Scientist: The target is endoribonuclease YbeY from Candidatus Jorgensenbacteria, possibly one domain of it: MGIQVITLNKKGERLKKIVLFIAEKSLVYLKKEEIYLEIYLADEFLMKEINQKFRHQDKRAKVLSFIEPKNFPHPETKNKVLGEIYLNSDYFSKTGQPKKELVFFLVHGLLHLLGYEHFKKRDRIKMERLNEKICQDVLYCH

The starting minibinder is: QSELLNYIDIKVKPQIKYFLQKGTPLEEIEEYINEALKLVKSEKDREELYKEFIEEIEKLLKQ

Modelled complex:
Amino acid sequence: MGIQVITLNKKGERLKKIVLFIAEKSLVYLKKEEIYLEIYLADEFLMKEINQKFRHQDKRAKVLSFIEPKNFPHPETKNKVLGEIYLNSDYFSKTGQPKKELVFFLVHGLLHLLGYEHFKKRDRIKMERLNEKICQDVLYCH
Amino acid sequence: QSELLNYIDIKVKPQIKYFLQKGTPLEEIEEYINEALKLVKSEKDREELYKEFIEEIEKLLKQ
Repeated sequence: MGIQVITLNKKGERLKKIVLFIAEKSLVYLKKEEIYLEIYLADEFLMKEINQKFRHQDKRAKVLSFIEPKNFPHPETKNKVLGEIYLNSDYFSKTGQPKKELVFFLVHGLLHLLGYEHFKKRDRIKMERLNEKICQDVLYCH
Repeated sequence: QSELLNYIDIKVKPQIKYFLQKGTPLEEIEEYINEALKLVKSEKDREELYKEFIEEIEKLLKQ
């Protein structure tokens, strides 16, 4: 499978297994099983630094995604790498919520990385519908 | 290039942290850094980023 989950702290380590499951199931649903991508489980400070560098909103960053430049080095694979998703492990480890919120934001990051647009109302509705269908599959289909 | 420089700055530091946590040999980490910096056209920008990434390694090794 082309998904690498990278944990940068102990809180992230607890999320590694469920994050990998969600991402793998989502890519199977989307028929994108050949895609290689990285998911960083990052603390709040790293998430703020990334968000500030790219001048995103003042809102707390729960997920950020980036398409990789061509030819960026990957020591562990020769496959085409789509990019990276950064998940806020401090936020998702503290919520105590059902996994629904983690699934929602991770699937949202995946769809954004895959090029789904939400700038126009129709594109946003299409992306939101797809997000919901994938979340249902991940949460309730075996 | 400006977007590329920001991307490299953001991406390489967490990857260095991960490599150090795994016990990746320093020579392999330096190889990764040099390969990433090949994407940077400006020699001045490459030198500045290289220095920054070496300082990040030194900082992380002191923790």

All structures and binding effects here are predictions, and nothing has been measured.

The first trial is Asp9Gln/Lys11Glu/Pro14Arg/Leu39Ile. In the binder's first helix, Asp9 pairs with target Lys53, Lys11 pairs with target Glu38 and lies near Glu84, and Pro14 touches target Tyr40 and Leu46. Leu39, in the second helix, meets target Asn71 and Phe72. What happens?

Colleague: It ranks far worse, with no reliable placement on the target. Lys11Glu is a suspect, since it brings negative charge to an acidic patch, but the mutations can't be judged separately.

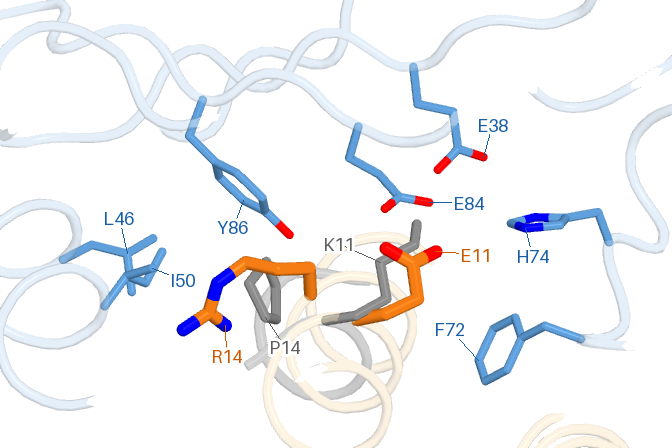
Lys11Glu and Pro14Arg near target Glu38, Leu46 and Glu84, with old side chains gray, new ones orange and target residues blue. These views use one predicted model apiece and draw its polar contacts as dashes; some don't hold up in repeat predictions, and the text doesn't count them.

Scientist: What about Asn6Glu alone? Binder Asn6 rests against the target's Phe54.

Colleague: That is a poorer predicted binder. Glu6 still meets Phe54, while binder Ile10, Lys11 and Phe19 each give up some contact and Tyr18 gains some. The contacts offer no clear cause.

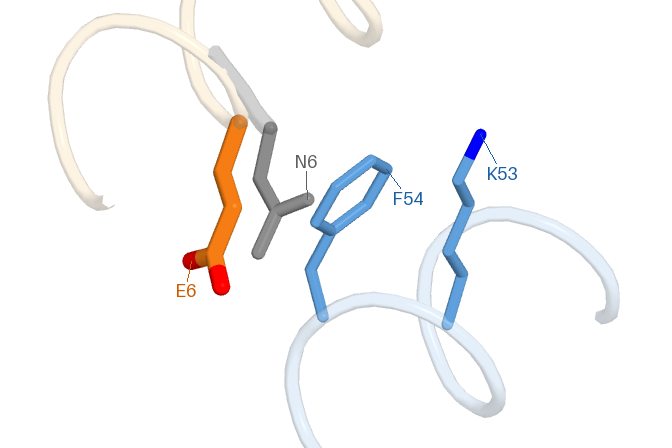
Asn6Glu beside target Lys53 and Phe54.

Scientist: Next is Gln15Lys, in the first helix, where the glutamine hydrogen-bonds to target Tyr40.

Colleague: It is predicted to boost binding and becomes the baseline. Lys15 trades that hydrogen bond for salt bridges to target Glu38 and Glu76. A positive charge probably suits these acids better than a neutral amide does.

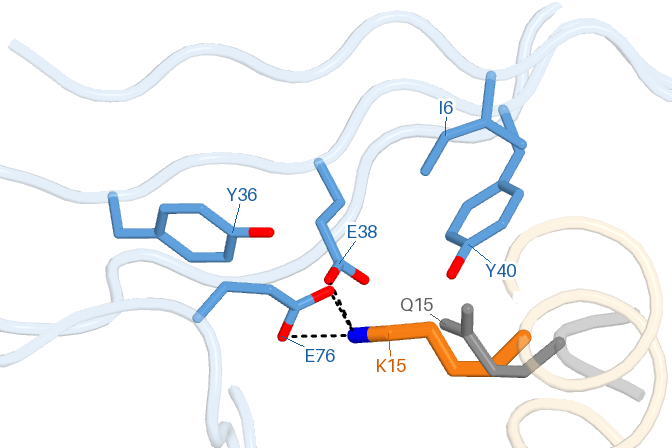
Gln15Lys among target Glu38, Tyr40 and Glu76.

Scientist: And Lys11Val/Lys17Ile/Leu39Val? Binder Lys11 now pairs with target Glu38 and Glu84, Lys17 hydrogen-bonds to the backbone of target Leu8, and Leu39 touches target Asn71 and Phe72.

Colleague: This is predicted to destabilize the complex greatly. Val11 keeps only target Phe72, Ile17 touches Leu8 without the hydrogen bond, and Val39 just grazes Asn71. The lost salt bridges plausibly matter, though all three positions give something up.

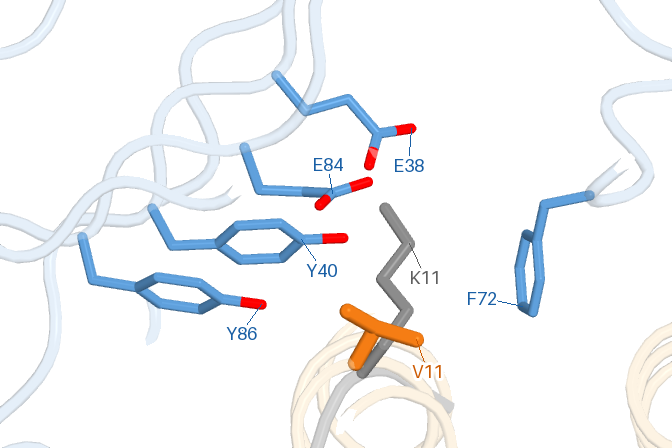
Lys11Val near target Glu38, Phe72 and Glu84.

Scientist: How does Asn6Glu/Lys11Arg/Tyr32Phe fare? Binder Asn6 meets target Phe54, Lys11 has its acidic partners, and Tyr32, in the second helix, lies against the target's loop at Phe72, Pro73 and Pro75.

Colleague: It is inferior by the score. Arg11 keeps its salt bridges and adds target Glu68 and Tyr40, Phe32 retains the loop contacts, and Glu6 only brushes target Lys53 and Phe54. Asn6Glu may contribute, given its result alone, but extra polar contacts evidently guarantee nothing.

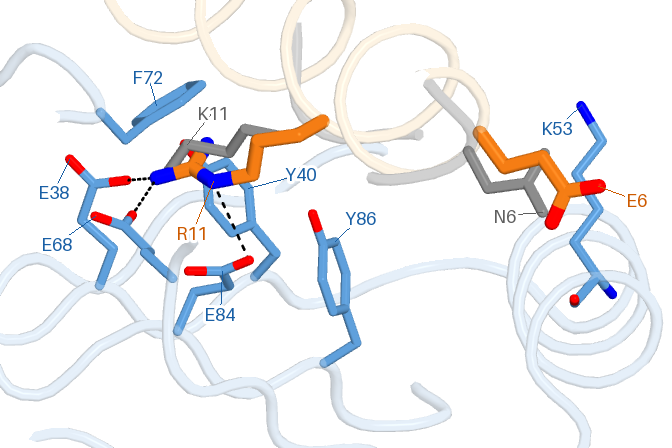
Lys11Arg and Asn6Glu with target Glu38, Lys53, Glu68 and Glu84.

Scientist: Then comes Lys17Tyr/Glu35Asn/Leu39Trp. Binder Lys17 bonds to the backbone of target Leu8, while Glu35 touches target Pro73 and Leu39 meets Asn71 and Phe72.

Colleague: It ranks much worse, and the binder has no dependable position. Tryptophan may be awkward against the loop, or the backbone bond may be missed; the cause is unresolved.

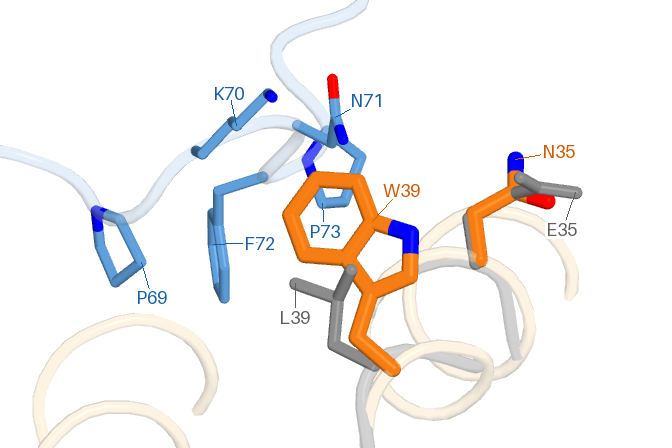
Leu39Trp and Glu35Asn, laid onto the earlier design's pose, near target Asn71, Phe72 and Pro73.

Scientist: What does Ile8Phe do? That first-helix isoleucine only skims the target's Phe72.

Colleague: It is predicted to diminish binding sharply, even though Phe8 makes fuller contact with Phe72. Perhaps the ring disturbs the binder's own packing, but the interface contacts don't explain it.

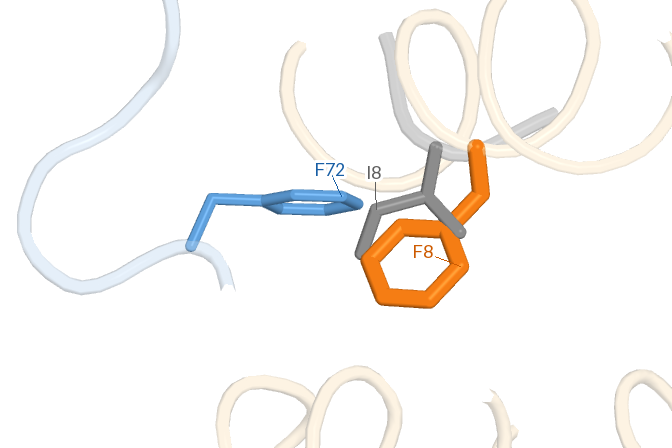
Ile8Phe beside target Phe72.

Scientist: And Tyr32Leu, replacing the binder ring that lies against target Phe72, Pro73 and Pro75?

Colleague: That makes a far poorer predicted binder, with no trustworthy bound arrangement. Aromatic faces stack well against prolines, so I infer that this spot needs a broad, flat ring as well as hydrophobicity.

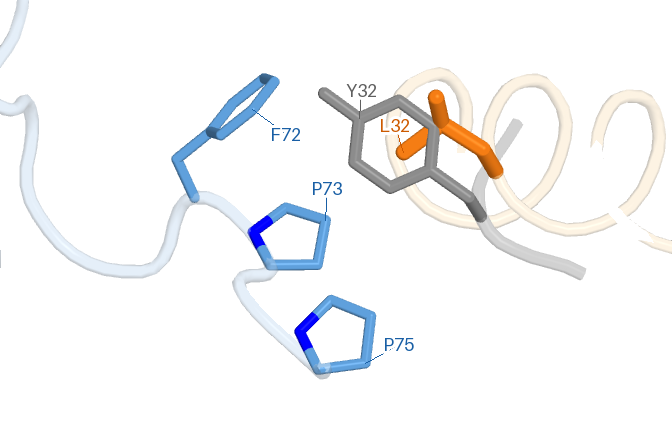
Tyr32Leu with target Phe72, Pro73 and Pro75.

Scientist: Take Glu3Arg/Lys11Arg/Tyr18Phe/Tyr32Glu. Binder Glu3 grazes target Phe54, Lys11 pairs with Glu38 and Glu84, Tyr18 hydrogen-bonds to target Gln4 and touches Ile6, and Tyr32 covers the proline loop.

Colleague: By the score it is far inferior, and its placement is uncertain. Losing the ring at 32 could be enough, judging by Tyr32Leu, though the other mutations may add to it.

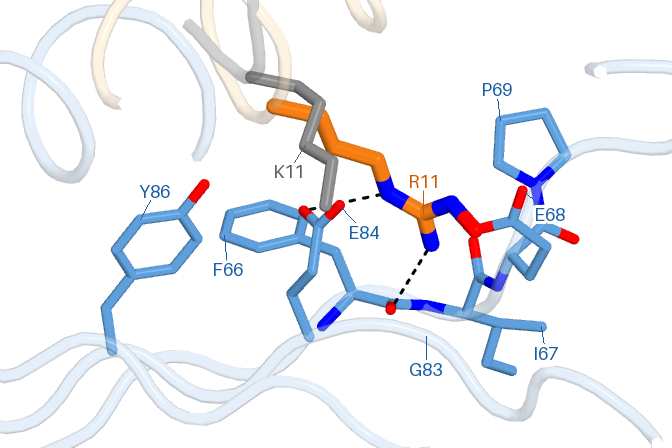
Lys11Arg near target Phe66, Glu68, Glu84 and Tyr86.

Scientist: Glu35Lys reverses a charge in the second helix, where the glutamate touches target Pro73. Does that matter?

Colleague: It ranks about the same, so the baseline stays. Lys35 also touches Pro73, suggesting that the contact uses the side chain's carbon stem and depends little on charge.

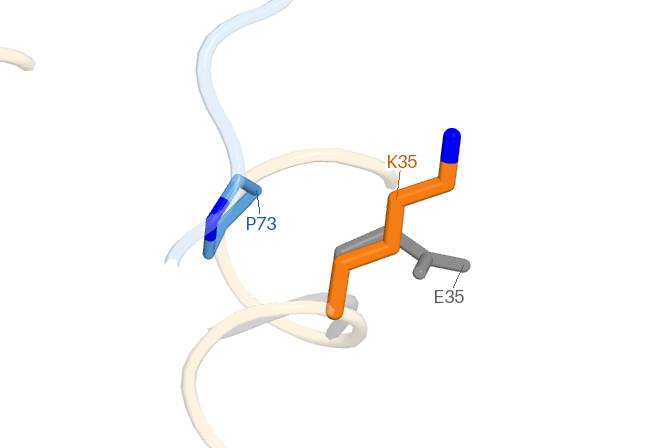
Glu35Lys beside target Pro73.

Scientist: Now Tyr7Ser/Lys15Ile/Tyr32His/Ala36Met. Binder Tyr7 touches target Pro69 and Phe72 and hydrogen-bonds to Glu84. Lys15 pairs with target Glu38 and Glu76, while Tyr32 and Ala36 face the loop around Pro73.

Colleague: The predicted loss of binding is large, and no credible pose emerges. Two large rings and a helpful charge go at once while position 36 grows, so no single mutation can be blamed.

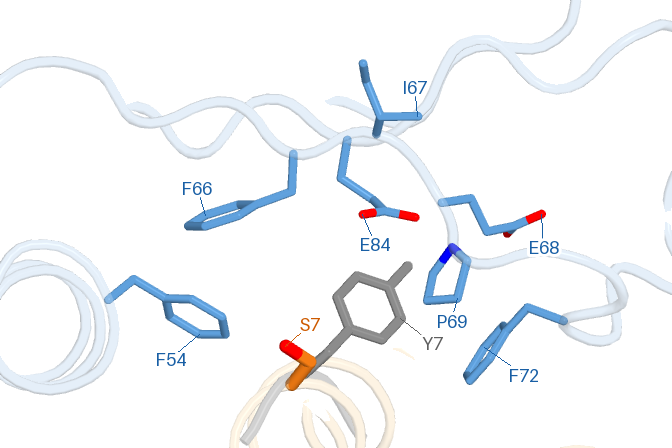
Tyr7Ser, laid onto the earlier design's pose, near target Pro69, Phe72 and Glu84.

Scientist: What of Pro14Glu/Tyr32Phe/Leu39Thr? Binder Pro14 touches target Leu8 and Tyr40, Tyr32 spans Phe72, Pro73 and Pro75, and Leu39 meets Asn71 and Phe72.

Colleague: It ranks worse. Glu14 sits against target Tyr40 and Leu46, Phe32 misses Pro75, and Thr39 loses Phe72. A charge in greasy surroundings and thinner coverage of the loop are both plausible costs.

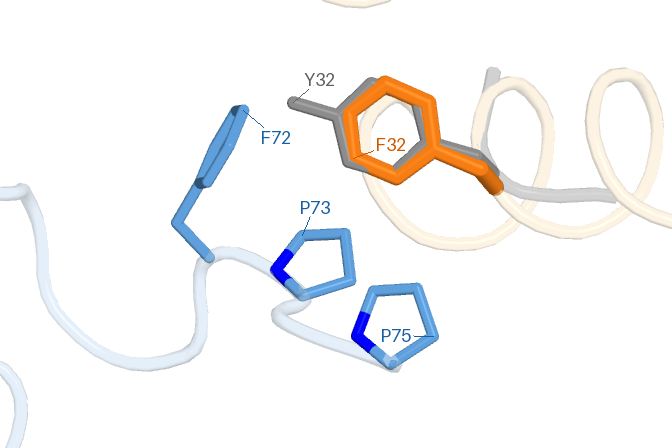
Tyr32Phe against target Phe72, Pro73 and Pro75.

Scientist: Next is Ile8Val/Pro14Leu/Tyr18His. Binder Ile8 skims target Phe72, Pro14 touches Leu8 and Tyr40, and Tyr18 bonds to target Gln4 while resting on Ile6.

Colleague: This is predicted to stabilize the complex, and all three mutations enter the baseline. Val8 and His18 preserve the old contacts, while Leu14 also reaches target Leu46 and Tyr86. Binder Lys11 gains a salt bridge to target Glu68. Leucine probably fills the hydrophobic patch better and favors a helix more than proline does, though its effect isn't isolated.

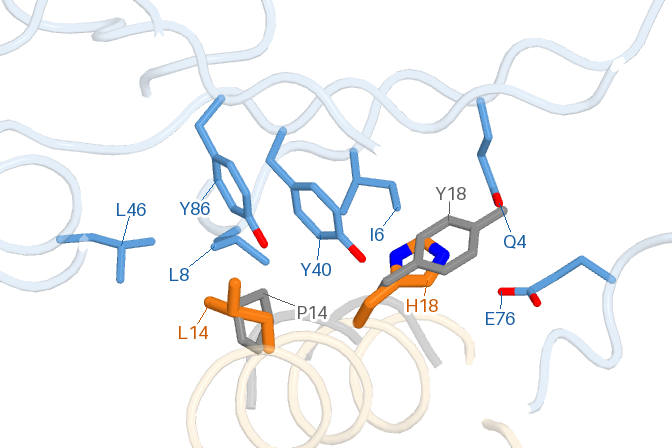
Pro14Leu and Tyr18His with target Gln4, Ile6, Leu8, Tyr40, Leu46 and Tyr86.

Scientist: How about Glu3Phe/Asn6Ser/His18Ile/Leu39Tyr? Binder Glu3 and Asn6 lie by target Phe54, His18 bonds to Gln4 and touches Ile6, and Leu39 meets Asn71 and Phe72.

Colleague: The result is a poorer predicted binder. Phe3 and Ser6 stay by Phe54, and Tyr39 hydrogen-bonds to the target backbone from Lys70 to Phe72. However, Ile18 loses the Gln4 bond, and binder Leu14 and Ala36 lose some packing. Those losses may outweigh the new bonds.

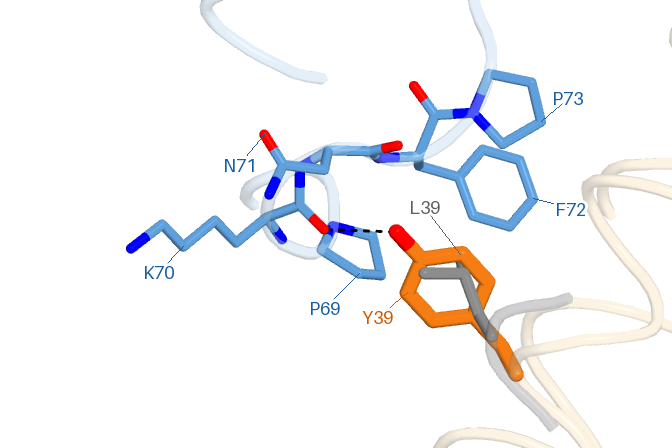
Leu39Tyr along the target loop from Pro69 to Pro73.

Scientist: And Asn6Glu/Ile10Phe/Gln21Lys/Tyr32Phe? Binder Asn6 meets target Phe54, Ile10 touches Ile50 and Phe54, Gln21 grazes target Thr7, and Tyr32 currently rests on Pro73 and Pro75.

Colleague: It is superior by the score, and the whole set is carried forward. Phe10 extends its contacts to target Leu46 and Tyr86, Lys21 forms a salt bridge with target Glu13, and Phe32 covers Phe72 and both prolines. Glu6 only brushes target Lys53 and Phe54. Fuller hydrophobic packing and the new charge pair are likely contributors. Asn6Glu ranked worse alone, so it may just be a passenger.

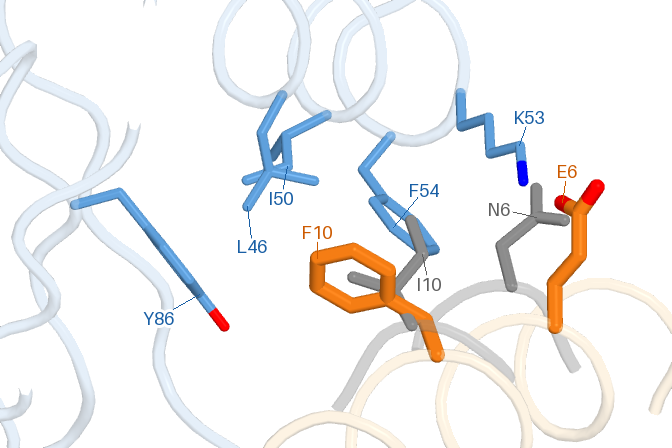
Ile10Phe and Asn6Glu near target Leu46, Ile50, Lys53, Phe54 and Tyr86.

Scientist: What about Asp9Gln by itself? In this baseline, binder Asp9 has no lasting contact with the target.

Colleague: Predicted binding is essentially unchanged, and the mutation isn't kept. Gln9 finds no partner either, which probably explains the indifference.

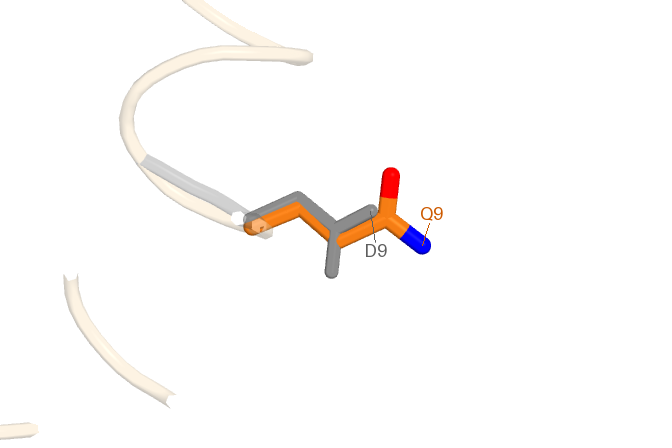
Asp9Gln, with no target residue close enough to draw.

Scientist: Then Lys15Glu/Phe19Trp/Phe32His. Binder Lys15 pairs with target Glu38 and Glu76, Phe19 touches Pro75 and Glu76, and Phe32 covers the proline loop.

Colleague: That is predicted to destabilize the complex. Glu15 touches target Phe72 but puts a like charge near Glu38, Trp19 has no steady partner, and His32 keeps only Pro73. Both repulsion and lost loop coverage fit the earlier trials, although their shares are unknown.

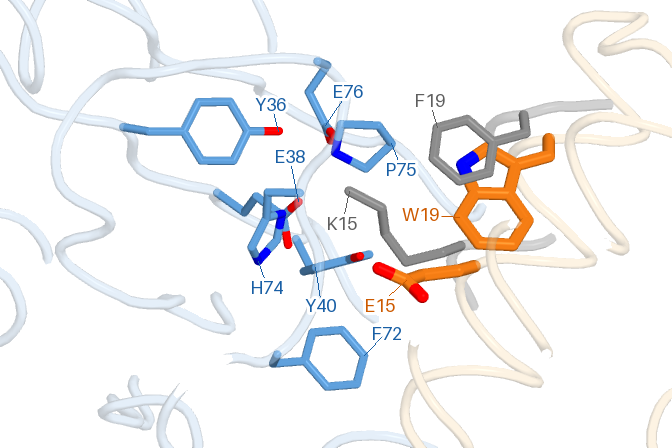
Lys15Glu and Phe19Trp near target Glu38, Phe72, Pro75 and Glu76.

Scientist: What happens with Ala36Leu? This second-helix alanine touches the target's Pro73.

Colleague: It ranks far worse. Leu36 touches Phe72 as well as Pro73, so the contacts alone don't account for it. My inference is that a small side chain lets the helix sit close to the loop, and leucine crowds that fit.

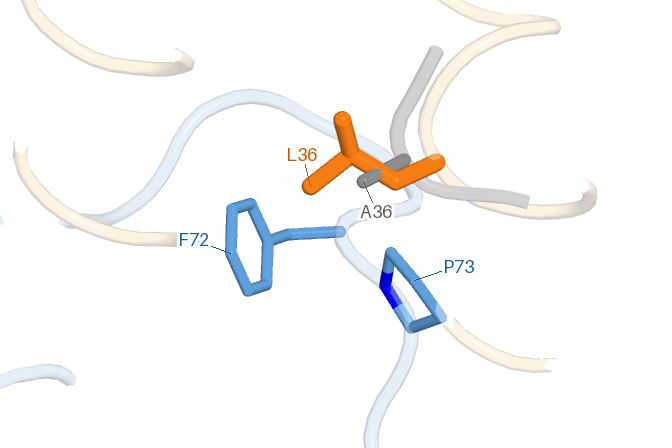
Ala36Leu beside target Phe72 and Pro73.

Scientist: And Thr24Lys/Pro25Ser/Glu30Lys? The first two are in the binder's connecting loop and the third is in its second helix, all without steady target contact.

Colleague: It is about level by the score, so the baseline stands. The new residues also stay clear of the target, which is probably why so little changes.

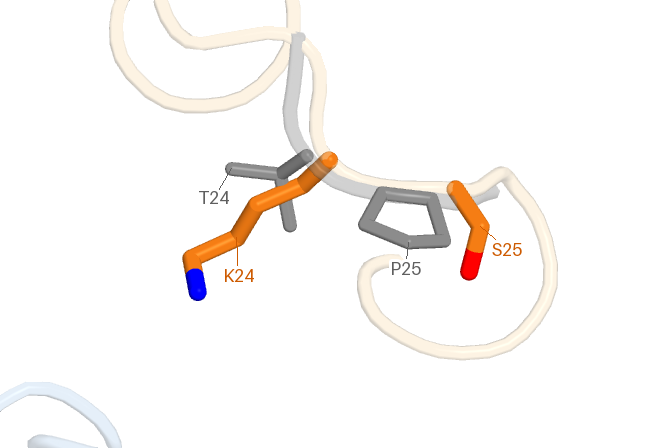
Thr24Lys and Pro25Ser, with no target residue near enough to draw.

Scientist: Which design is best overall?

Colleague: The one combining Asn6Glu/Ile8Val/Ile10Phe/Pro14Leu/Gln15Lys/Tyr18His/Gln21Lys/Tyr32Phe. It ranks far better than the start, and its interface is predicted with confidence. Its sequence is: QSELLEYVDFKVKLKIKHFLKKGTPLEEIEEFINEALKLVKSEKDREELYKEFIEEIEKLLKQ

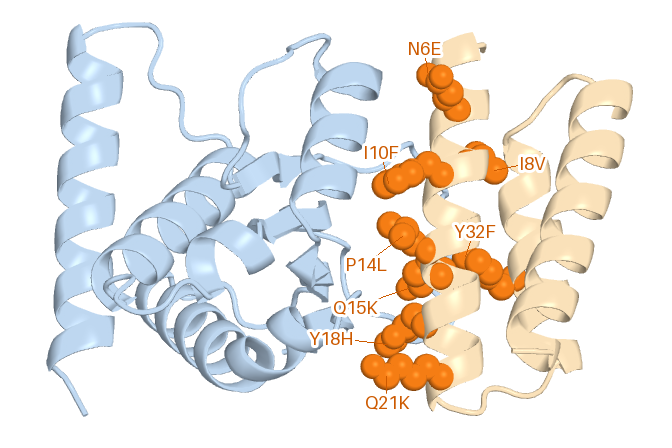
The final complex, with the target pale blue, the binder pale orange and side chains that differ from the start as orange spheres.

Scientist: So what does this target want from a binder?

Colleague: The predictions favor lysines at binder positions 11 and 15, facing the acidic patch of target Glu38, Glu68, Glu76 and Glu84. Lys15 has the most direct support. Alongside them, they favor hydrophobic Phe10 and Leu14 over the target surface formed by Leu8, Tyr40, Leu46, Ile50, Phe54 and Tyr86. At the edge, binder His18 bonds to target Gln4 and Lys21 pairs with target Glu13. These four arrived in groups, so their individual value is less certain.

Against the target's loop from Pro69 to Pro75, the favored binder has phenylalanine or tyrosine at 32 and a small alanine at 36, supported by Tyr7, Phe19 and Leu39. The predictions argue against acids facing the acidic patch, losing the large ring at 32, and adding bulk at 8 or 36, even when it makes more contact. Binder positions 9, 24, 25, 30 and 35 appear tolerant of the mutations tried.